# Redesigning a nanobody against a colicin immunity domain protein

The target is a colicin immunity domain-containing protein from Hymenobacter, possibly just one domain of it.

Target sequence: MNEANYRPIIEAYLGQQLSVDAYITAFMRQWKNDRDAQQPTSQQTTSDTLFARMMDRLFTSCDCYDENPEGPVGISESTLRDEVALFHPILWD

Starting nanobody, numbered sequentially along the chain: QVQLQESGGGLVQAGGSLRLSCAASGSISNINWMGWYRQAPGKQREFVAISGIKRKDYAGSVKGRFTISRDNAKNTVYLQMNSLEPEDTAVYYCNVNVDFIHYWGQGTQVTVSA

Predicted starting complex, target first:
Amino acid sequence: MNEANYRPIIEAYLGQQLSVDAYITAFMRQWKNDRDAQQPTSQQTTSDTLFARMMDRLFTSCDCYDENPEGPVGISESTLRDEVALFHPILWD
Amino acid sequence: QVQLQESGGGLVQAGGSLRLSCAASGSISNINWMGWYRQAPGKQREFVAISGIKRKDYAGSVKGRFTISRDNAKNTVYLQMNSLEPEDTAVYYCNVNVDFIHYWGQGTQVTVSA
């Protein structure tokens, strides 16, 4: 999992160069590509980096996004954007 | 700790169906996704299907033939495998993300004869 593949997507979203739908599409595509390219080299639980765990959190938020959240599992765009904005300085400051 | 128990594998003729199950137990908090991978002899483990909280995804080779579902009350994921082909022969592994930690099952053998 390479930070250079995610940073432009995240920064374009925070800089309002991507709609929420375009962000989710790009982020989830990159995450799925990393999933498909990863080769479990052992049968044990893989030791994930902090970056990888944070990308898993952002993927879950993309999965839960709902334009009109009504239940306990959906999140709004404002919630999703706030989470991405919170993560950016943790990752790259 | 989370323990995973797969079941439902076996031998089936081409064109047949099987249903795999994977039950998670132990210290279960937030299951972010549950999914299936497979590994054929001499090949690398490959993604098959994933069920997130709201969305599902499939490998292209199984799309339209396999269906993933979850029973959240039982912390159990299912893989309904239809129109099985000899190329589907593999050990199928359950993979679960709980609180952003990955857990793997021991695997269940699926053998599809011509």
């Amino acid at each position: 999992m390479n930070e250079a593949n995610y940073r432009p997507i995240i920064e374009a979203y925070l800089g309002q160069q991507l709609s929420v739908d375009a962000y989710i599409t790009a982020f989830m595509r990159q995450w799925k590509n990393d999933r498909d390219a990863q080769q479990p080299t052992s049968q044990q639980t893989t030791s994930d980096t902090l970056f990888a765990r944070m990308m898993d959190r952002l993927f879950t938020s993309c999965d839960c996004y709902d334009e009109n959240p009504e239940g306990p599992v959906g999140i709004s765009e404002s919630t999703l954007r706030d989470e991405v904005a919170l993560f950016h300085p943790i990752l790259w400051d | 700790q989370v323990q995973l128990q797969e079941s439902g594998g076996g031998l089936v003729q081409a064109g047949g169906s099987l249903r795999l199950s994977c039950a998670a137990s132990g210290s279960i908090s937030n299951i972010n996704w549950m999914g299936w991978y497979r590994q054929a002899p001499g090949k690398q483990r490959e993604f098959v299907a994933i069920s997130g909280i709201k969305r599902k995804d499939y490998a292209g080779s199984v799309k339209g033939r396999f269906t993933i579902s979850r029973d959240n009350a039982k912390n159990t994921v299912y893989l309904q495998m239809n129109s099985l082909e000899p190329e589907d022969t593999a050990v199928y592994y359950c993979n679960v993300n709980v609180d952003f930690i990955h857990y793997w099952g021991q695997g269940t053998q699926v053998t599809v004869s011509a």

All structures and binding changes here come from a computational model, and none is measured.

## CDR3 and the helix around target D56

The first candidate makes two replacements in the binder's CDR3 loop, N97→Q and F100→T. Together they likely disfavor complex formation by a wide margin. In the starting design, N97 only grazes target D56, while F100 rests against D56 and R57. The variant has no reliable modelled pose, so its contacts are unknown. Losing the ring is a plausible cause, but the replacements cannot be separated. The starting design remains the template, the best design so far on which each candidate is built.

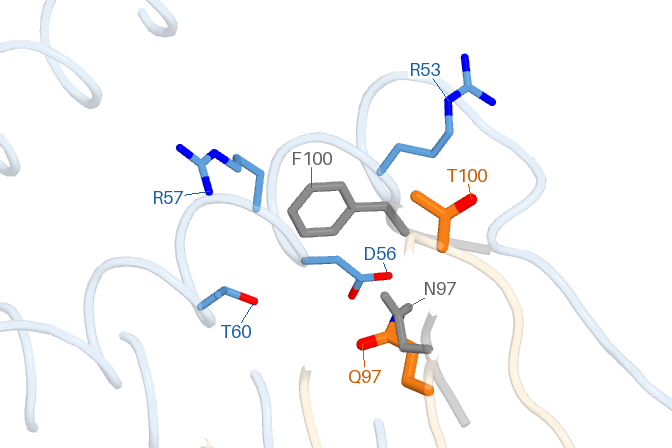
N97→Q and F100→T near target D56 and R57, with old side chains gray, new ones orange and target residues blue. Each close-up shows one of several predicted models, with close polar atoms joined by dashes; the text goes by what most predictions agree on, which may be fewer bonds.

## CDR2 around target D63

R55→F, in CDR2, is predicted to enhance affinity. The arginine lies against target D63 and hydrogen-bonds to it through the backbone. Phenylalanine keeps both interactions and also reaches target M28 and F59. These nonpolar side chains probably suit an aromatic ring better than a charged group. This candidate becomes the template.

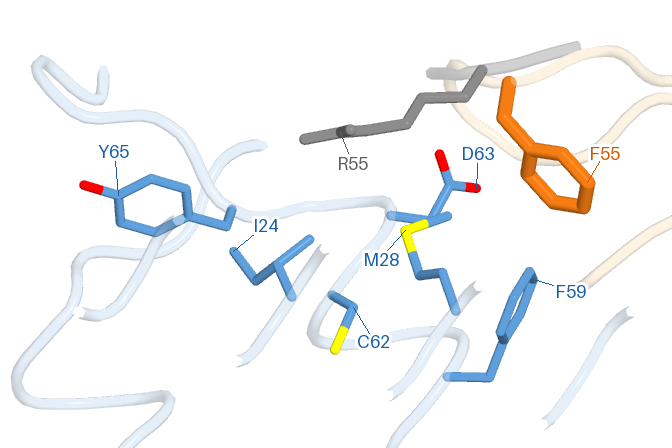
R55→F beside target M28, F59 and D63.

With I53→Y and K54→F, binding is expected to increase relative to the template. Isoleucine 53 touches target C64, and tyrosine extends that contact to T60 and V73. Phenylalanine 54 gives up the lysine's salt bridge to target D66 and its hydrogen bond to the Y65 backbone, settling against C64 and V73. Both positions keep their backbone hydrogen bonds to D63. Covering this largely nonpolar patch seems to outweigh the lost polar interactions, though the gain belongs to the pair. Both join F55 in the template.

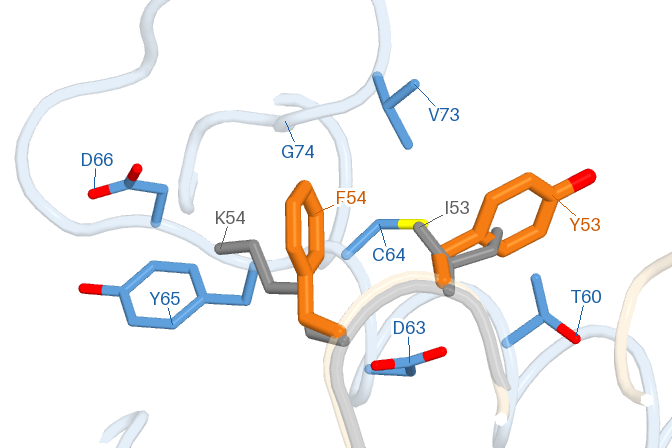
I53→Y and K54→F near target T60, D63, C64 and V73.

F55→R with D57→F likely disfavors complex formation strongly. The restored arginine touches target M28 and D63 and hydrogen-bonds to the C62 backbone, but misses F59. The new ring at 57 reaches M28 and F59, at the price of the aspartate's contact with target K32 and salt bridge to R35. Reversing an earlier gain and removing a charge pair probably both contribute, and the template stays.

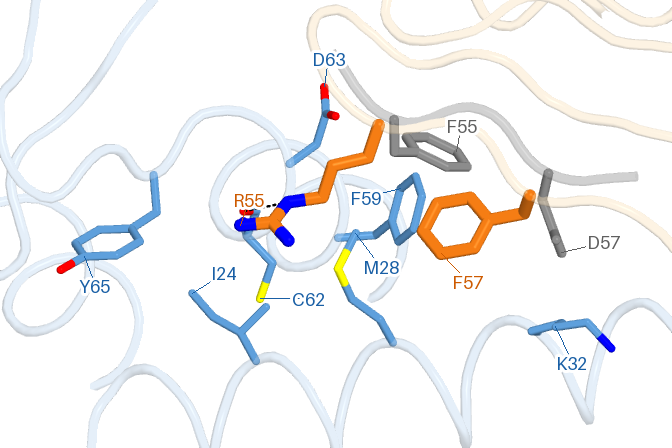
F55→R and D57→F near target M28, K32, F59 and D63.

## Where CDR2 and CDR3 meet the target helices

The G52→T, F100→L variant is predicted to reduce affinity. Glycine 52 only brushes target D63, whereas threonine hydrogen-bonds to it, but binder F55 loses its own backbone bond to that residue. In the template, F100 covers target D56, R57 and now T60; leucine falls short of T60. Either replacement could be responsible, and neither is kept.

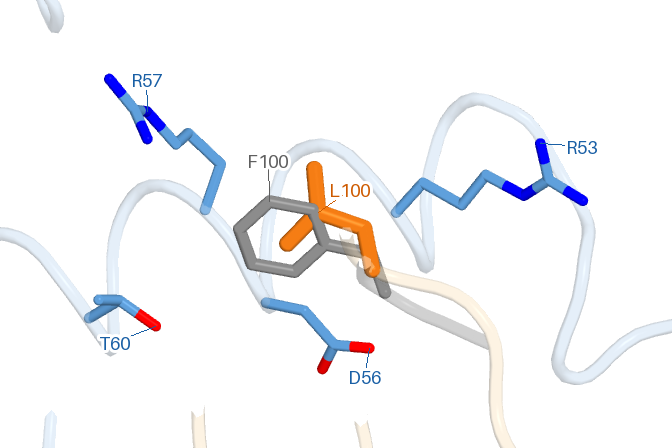
F100→L beside target D56, R57 and T60.

Once F55→N and D57→Y are in place, binding is expected to fall far below the template's. The pair removes the ring lying on target M28 and F59 along with the negative charge facing R35. No dependable pose emerges, so blaming those losses is an inference from the template, which is retained.

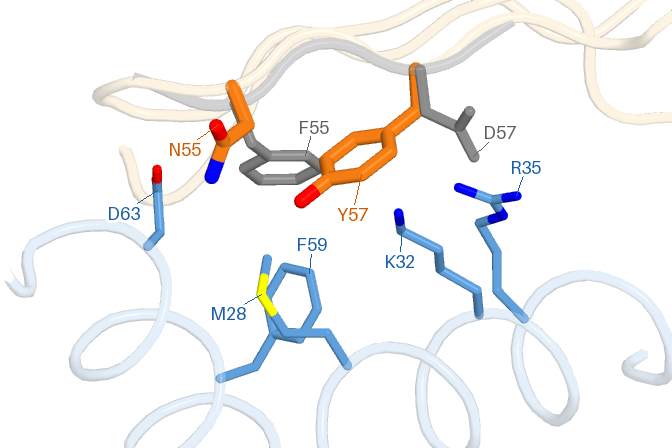
F55→N and D57→Y laid onto the template's pose, near target M28, R35 and F59.

G52→H on its own likely disfavors complex formation. Where glycine offers almost no contact, histidine presses against target W31 and F59. Meanwhile, binder I50 loses touch with W31 and binder D57 no longer rests on target K32. A side chain here may crowd a loop that already fits, so glycine stays.

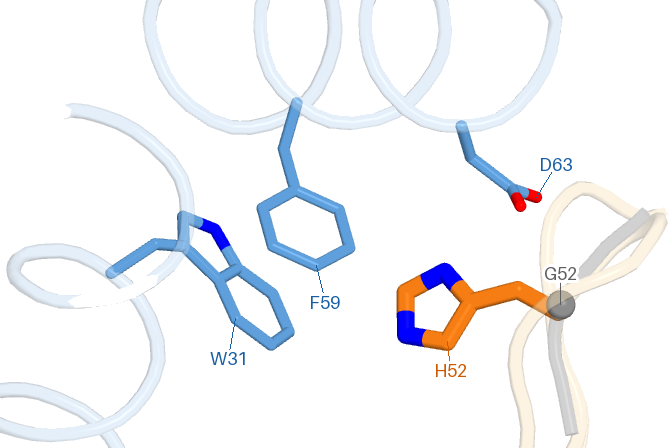
G52→H near target W31, F59 and D63.

Y53→G with F100→Y is predicted to be a strongly affinity-reducing change. Glycine preserves the backbone bond to target D63 but abandons T60, C64 and V73, and binder F55 comes away from target M28. Tyrosine 100 holds D56 and R57 while trading T60 for R53. Stripping the ring from 53 is an appealing explanation, though this pair cannot establish it. The template is unchanged.

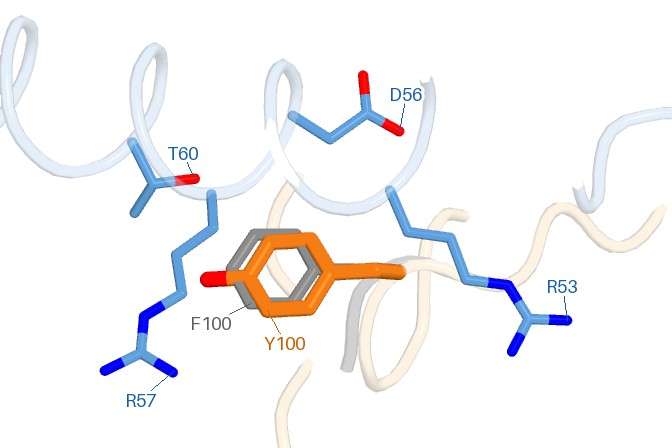
F100→Y beside target R53, D56, R57 and T60.

## The edge of CDR3

With I101→V, binding is expected to stay about level with the template. Neither side chain makes lasting contact with the target, which probably explains why trimming a carbon matters so little. The replacement is not carried forward.

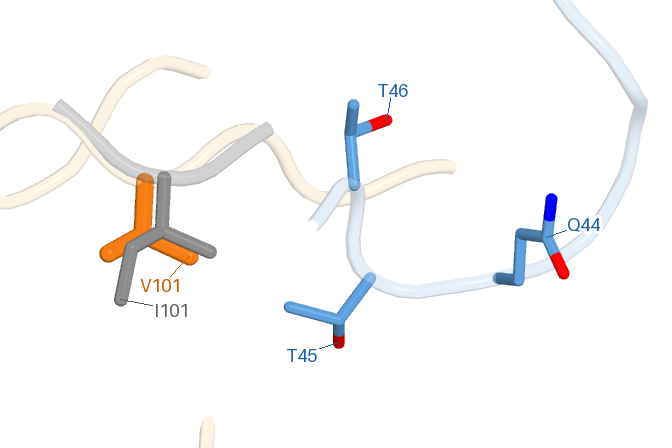
I101→V near target Q44, T45 and T46.

H102→N likely leaves complex formation largely unaffected. Histidine hydrogen-bonds to target D56 in the starting design but only skims it in the template. Asparagine makes similarly faint contact with D56, T45 and T46. The position appears peripheral, and the template keeps histidine.

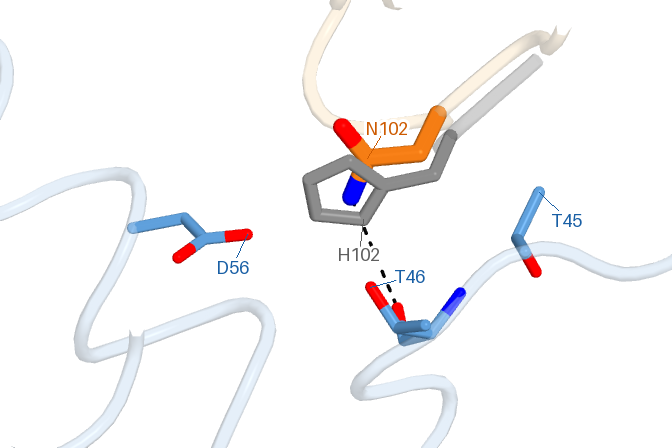
H102→N near target T45, T46 and D56.

## The CDR loops along target W31, F59 and T60

Combining G52→S with F100→Y is predicted to lower affinity. Like threonine, serine adds a hydrogen bond to target D63 that glycine lacks, while binder F55 loses its packing against D63 and binder D57 its packing against K32. Tyrosine 100 keeps target D56 and R57 but lets go of T60. The cost could arise in either loop, and the pair is dropped.

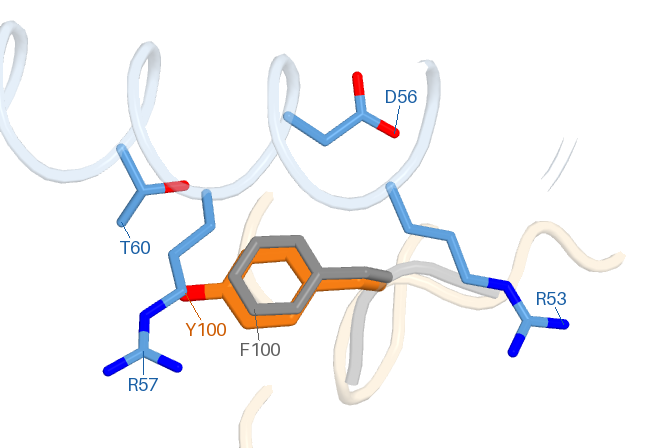
F100→Y near target D56, R57 and T60.

After F55→G, binding is expected to decrease relative to the template. The backbone bond to target D63 survives, but the packing against M28, F59 and D63 disappears. Binder W33 picks up contact with F59, apparently too little to compensate. This single replacement supports the idea that the ring itself matters at 55, and F55 stays.

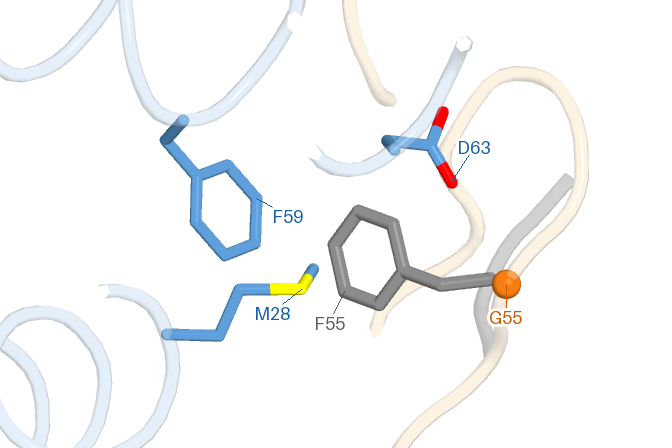
F55→G beside target M28, F59 and D63.

G52→Y together with F54→W likely disfavors complex formation heavily. In the template, G52 sits just beside target D63 and F54 lies on C64 and V73. Enlarging both may overfill the space, but the variant yields no trustworthy pose to check this against. Neither replacement is adopted.

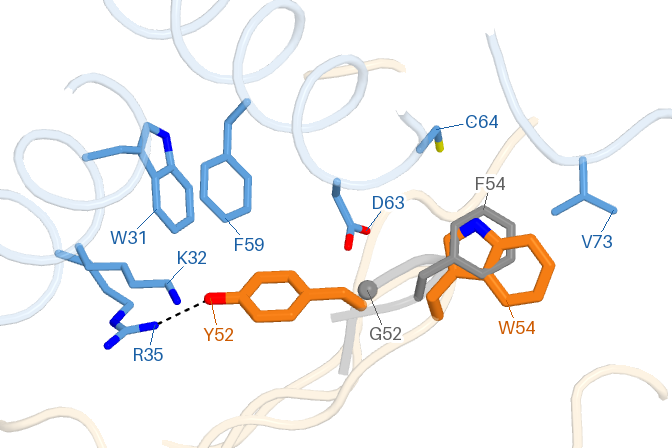
G52→Y and F54→W near target W31, D63, C64 and V73.

W33→F, in CDR1, is predicted to be roughly affinity-neutral. Phenylalanine touches target W31 and D56 just as tryptophan does, and binder N97 gains a hydrogen bond to D56. The smaller ring seems sufficient, but with no clear gain the template retains W33.

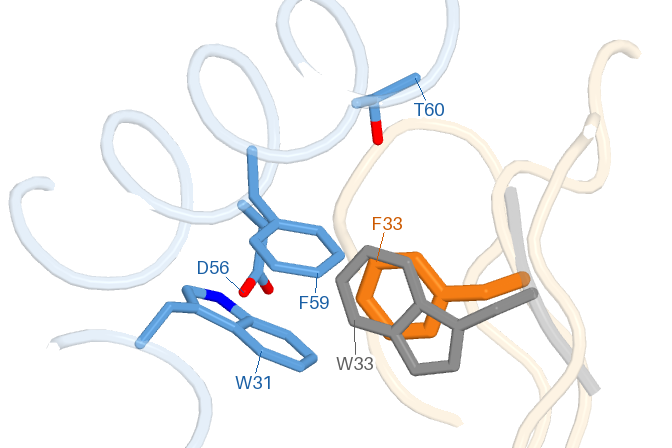
W33→F beside target W31 and D56.

## CDR2 from target V73 to W31

With Y53→L, binding is expected to drop below the template's. Leucine keeps the backbone bond to target D63 but loses the tyrosine's contacts with T60, C64 and V73. Since isoleucine and glycine also cover less of this patch, the position seems to need the reach and flat face of a ring, beyond simple hydrophobicity. Tyrosine stays.

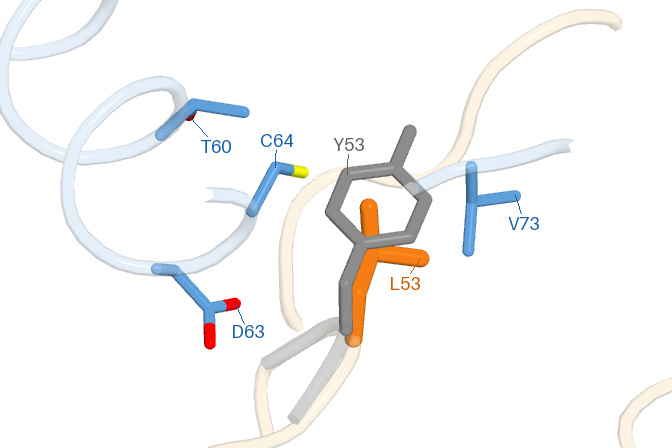
Y53→L near target T60, C64 and V73.

G52→Y paired with F54→I likely disfavors complex formation sharply. Unlike glycine, tyrosine lies against target W31, F59 and D63, and it hydrogen-bonds to R35. Isoleucine 54 keeps V73 but exchanges C64 for D63. Elsewhere, binder Y53 loses target T60, F55 loses F59 and I50 loses W31. The new contacts seem to come at the expense of established ones, although neither replacement can be blamed alone. The template holds.

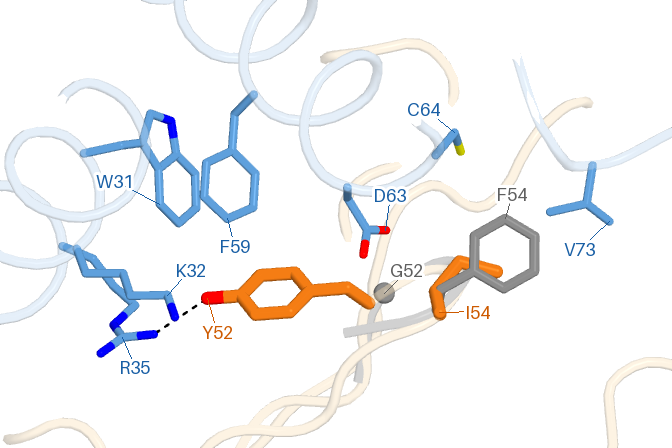
G52→Y and F54→I among target W31, R35, F59, D63, C64 and V73.

I50→S is predicted to leave affinity about the same. Isoleucine rests on target W31, while serine has no persistent partner. That contact appears to be worth little, so its loss probably does not explain the setbacks with bulky residues at 52. The template keeps I50.

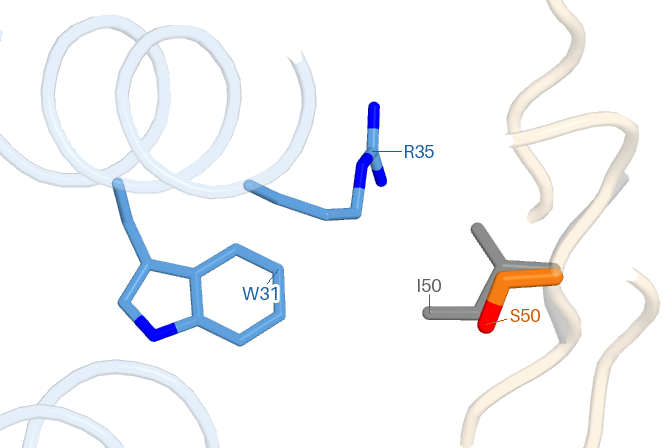
I50→S near target W31 and R35.

## The whole interface

The best design carries I53→Y, K54→F and R55→F. It is predicted to bind much better than the starting nanobody, with moderate confidence in the modelled interface.

Final sequence: QVQLQESGGGLVQAGGSLRLSCAASGSISNINWMGWYRQAPGKQREFVAISGYFFKDYAGSVKGRFTISRDNAKNTVYLQMNSLEPEDTAVYYCNVNVDFIHYWGQGTQVTVSA

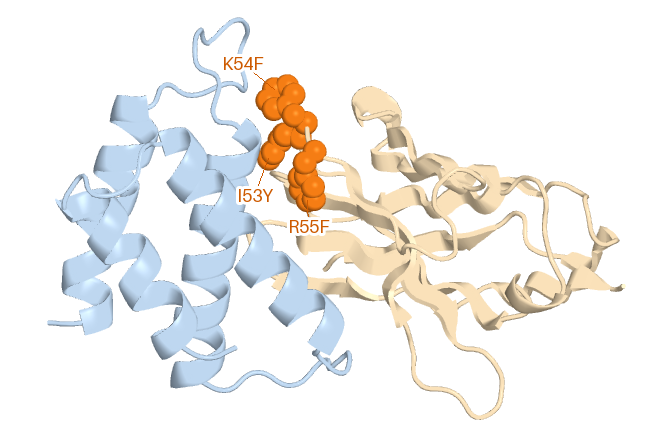
The final complex, with the target pale blue, the binder pale orange and side chains that differ from the start as orange spheres.

The predictions favor a run of aromatic residues in the binder's CDR2, each hydrogen-bonded through its backbone to target D63. Y53 covers target T60, C64 and V73, F54 shares C64 and V73, and F55 lies on M28 and F59. Single replacements support the rings at 53 and 55, while F54 is only tested alongside other changes.

They also favor keeping binder D57 opposite target K32 and R35, and F100 against D56, R57 and T60, though both are only ever replaced in pairs. Binder positions 33, 50, 101 and 102 tolerate the replacements tried. Framework residues Q44, R45, F47 and W104 touch the target but remain untested.

The changes to avoid, on these predictions, are swapping the rings at 53 or 55 for smaller or charged side chains, and filling position 52. Every candidate that replaces that glycine is predicted to bind less well, even when the new side chain makes contacts of its own.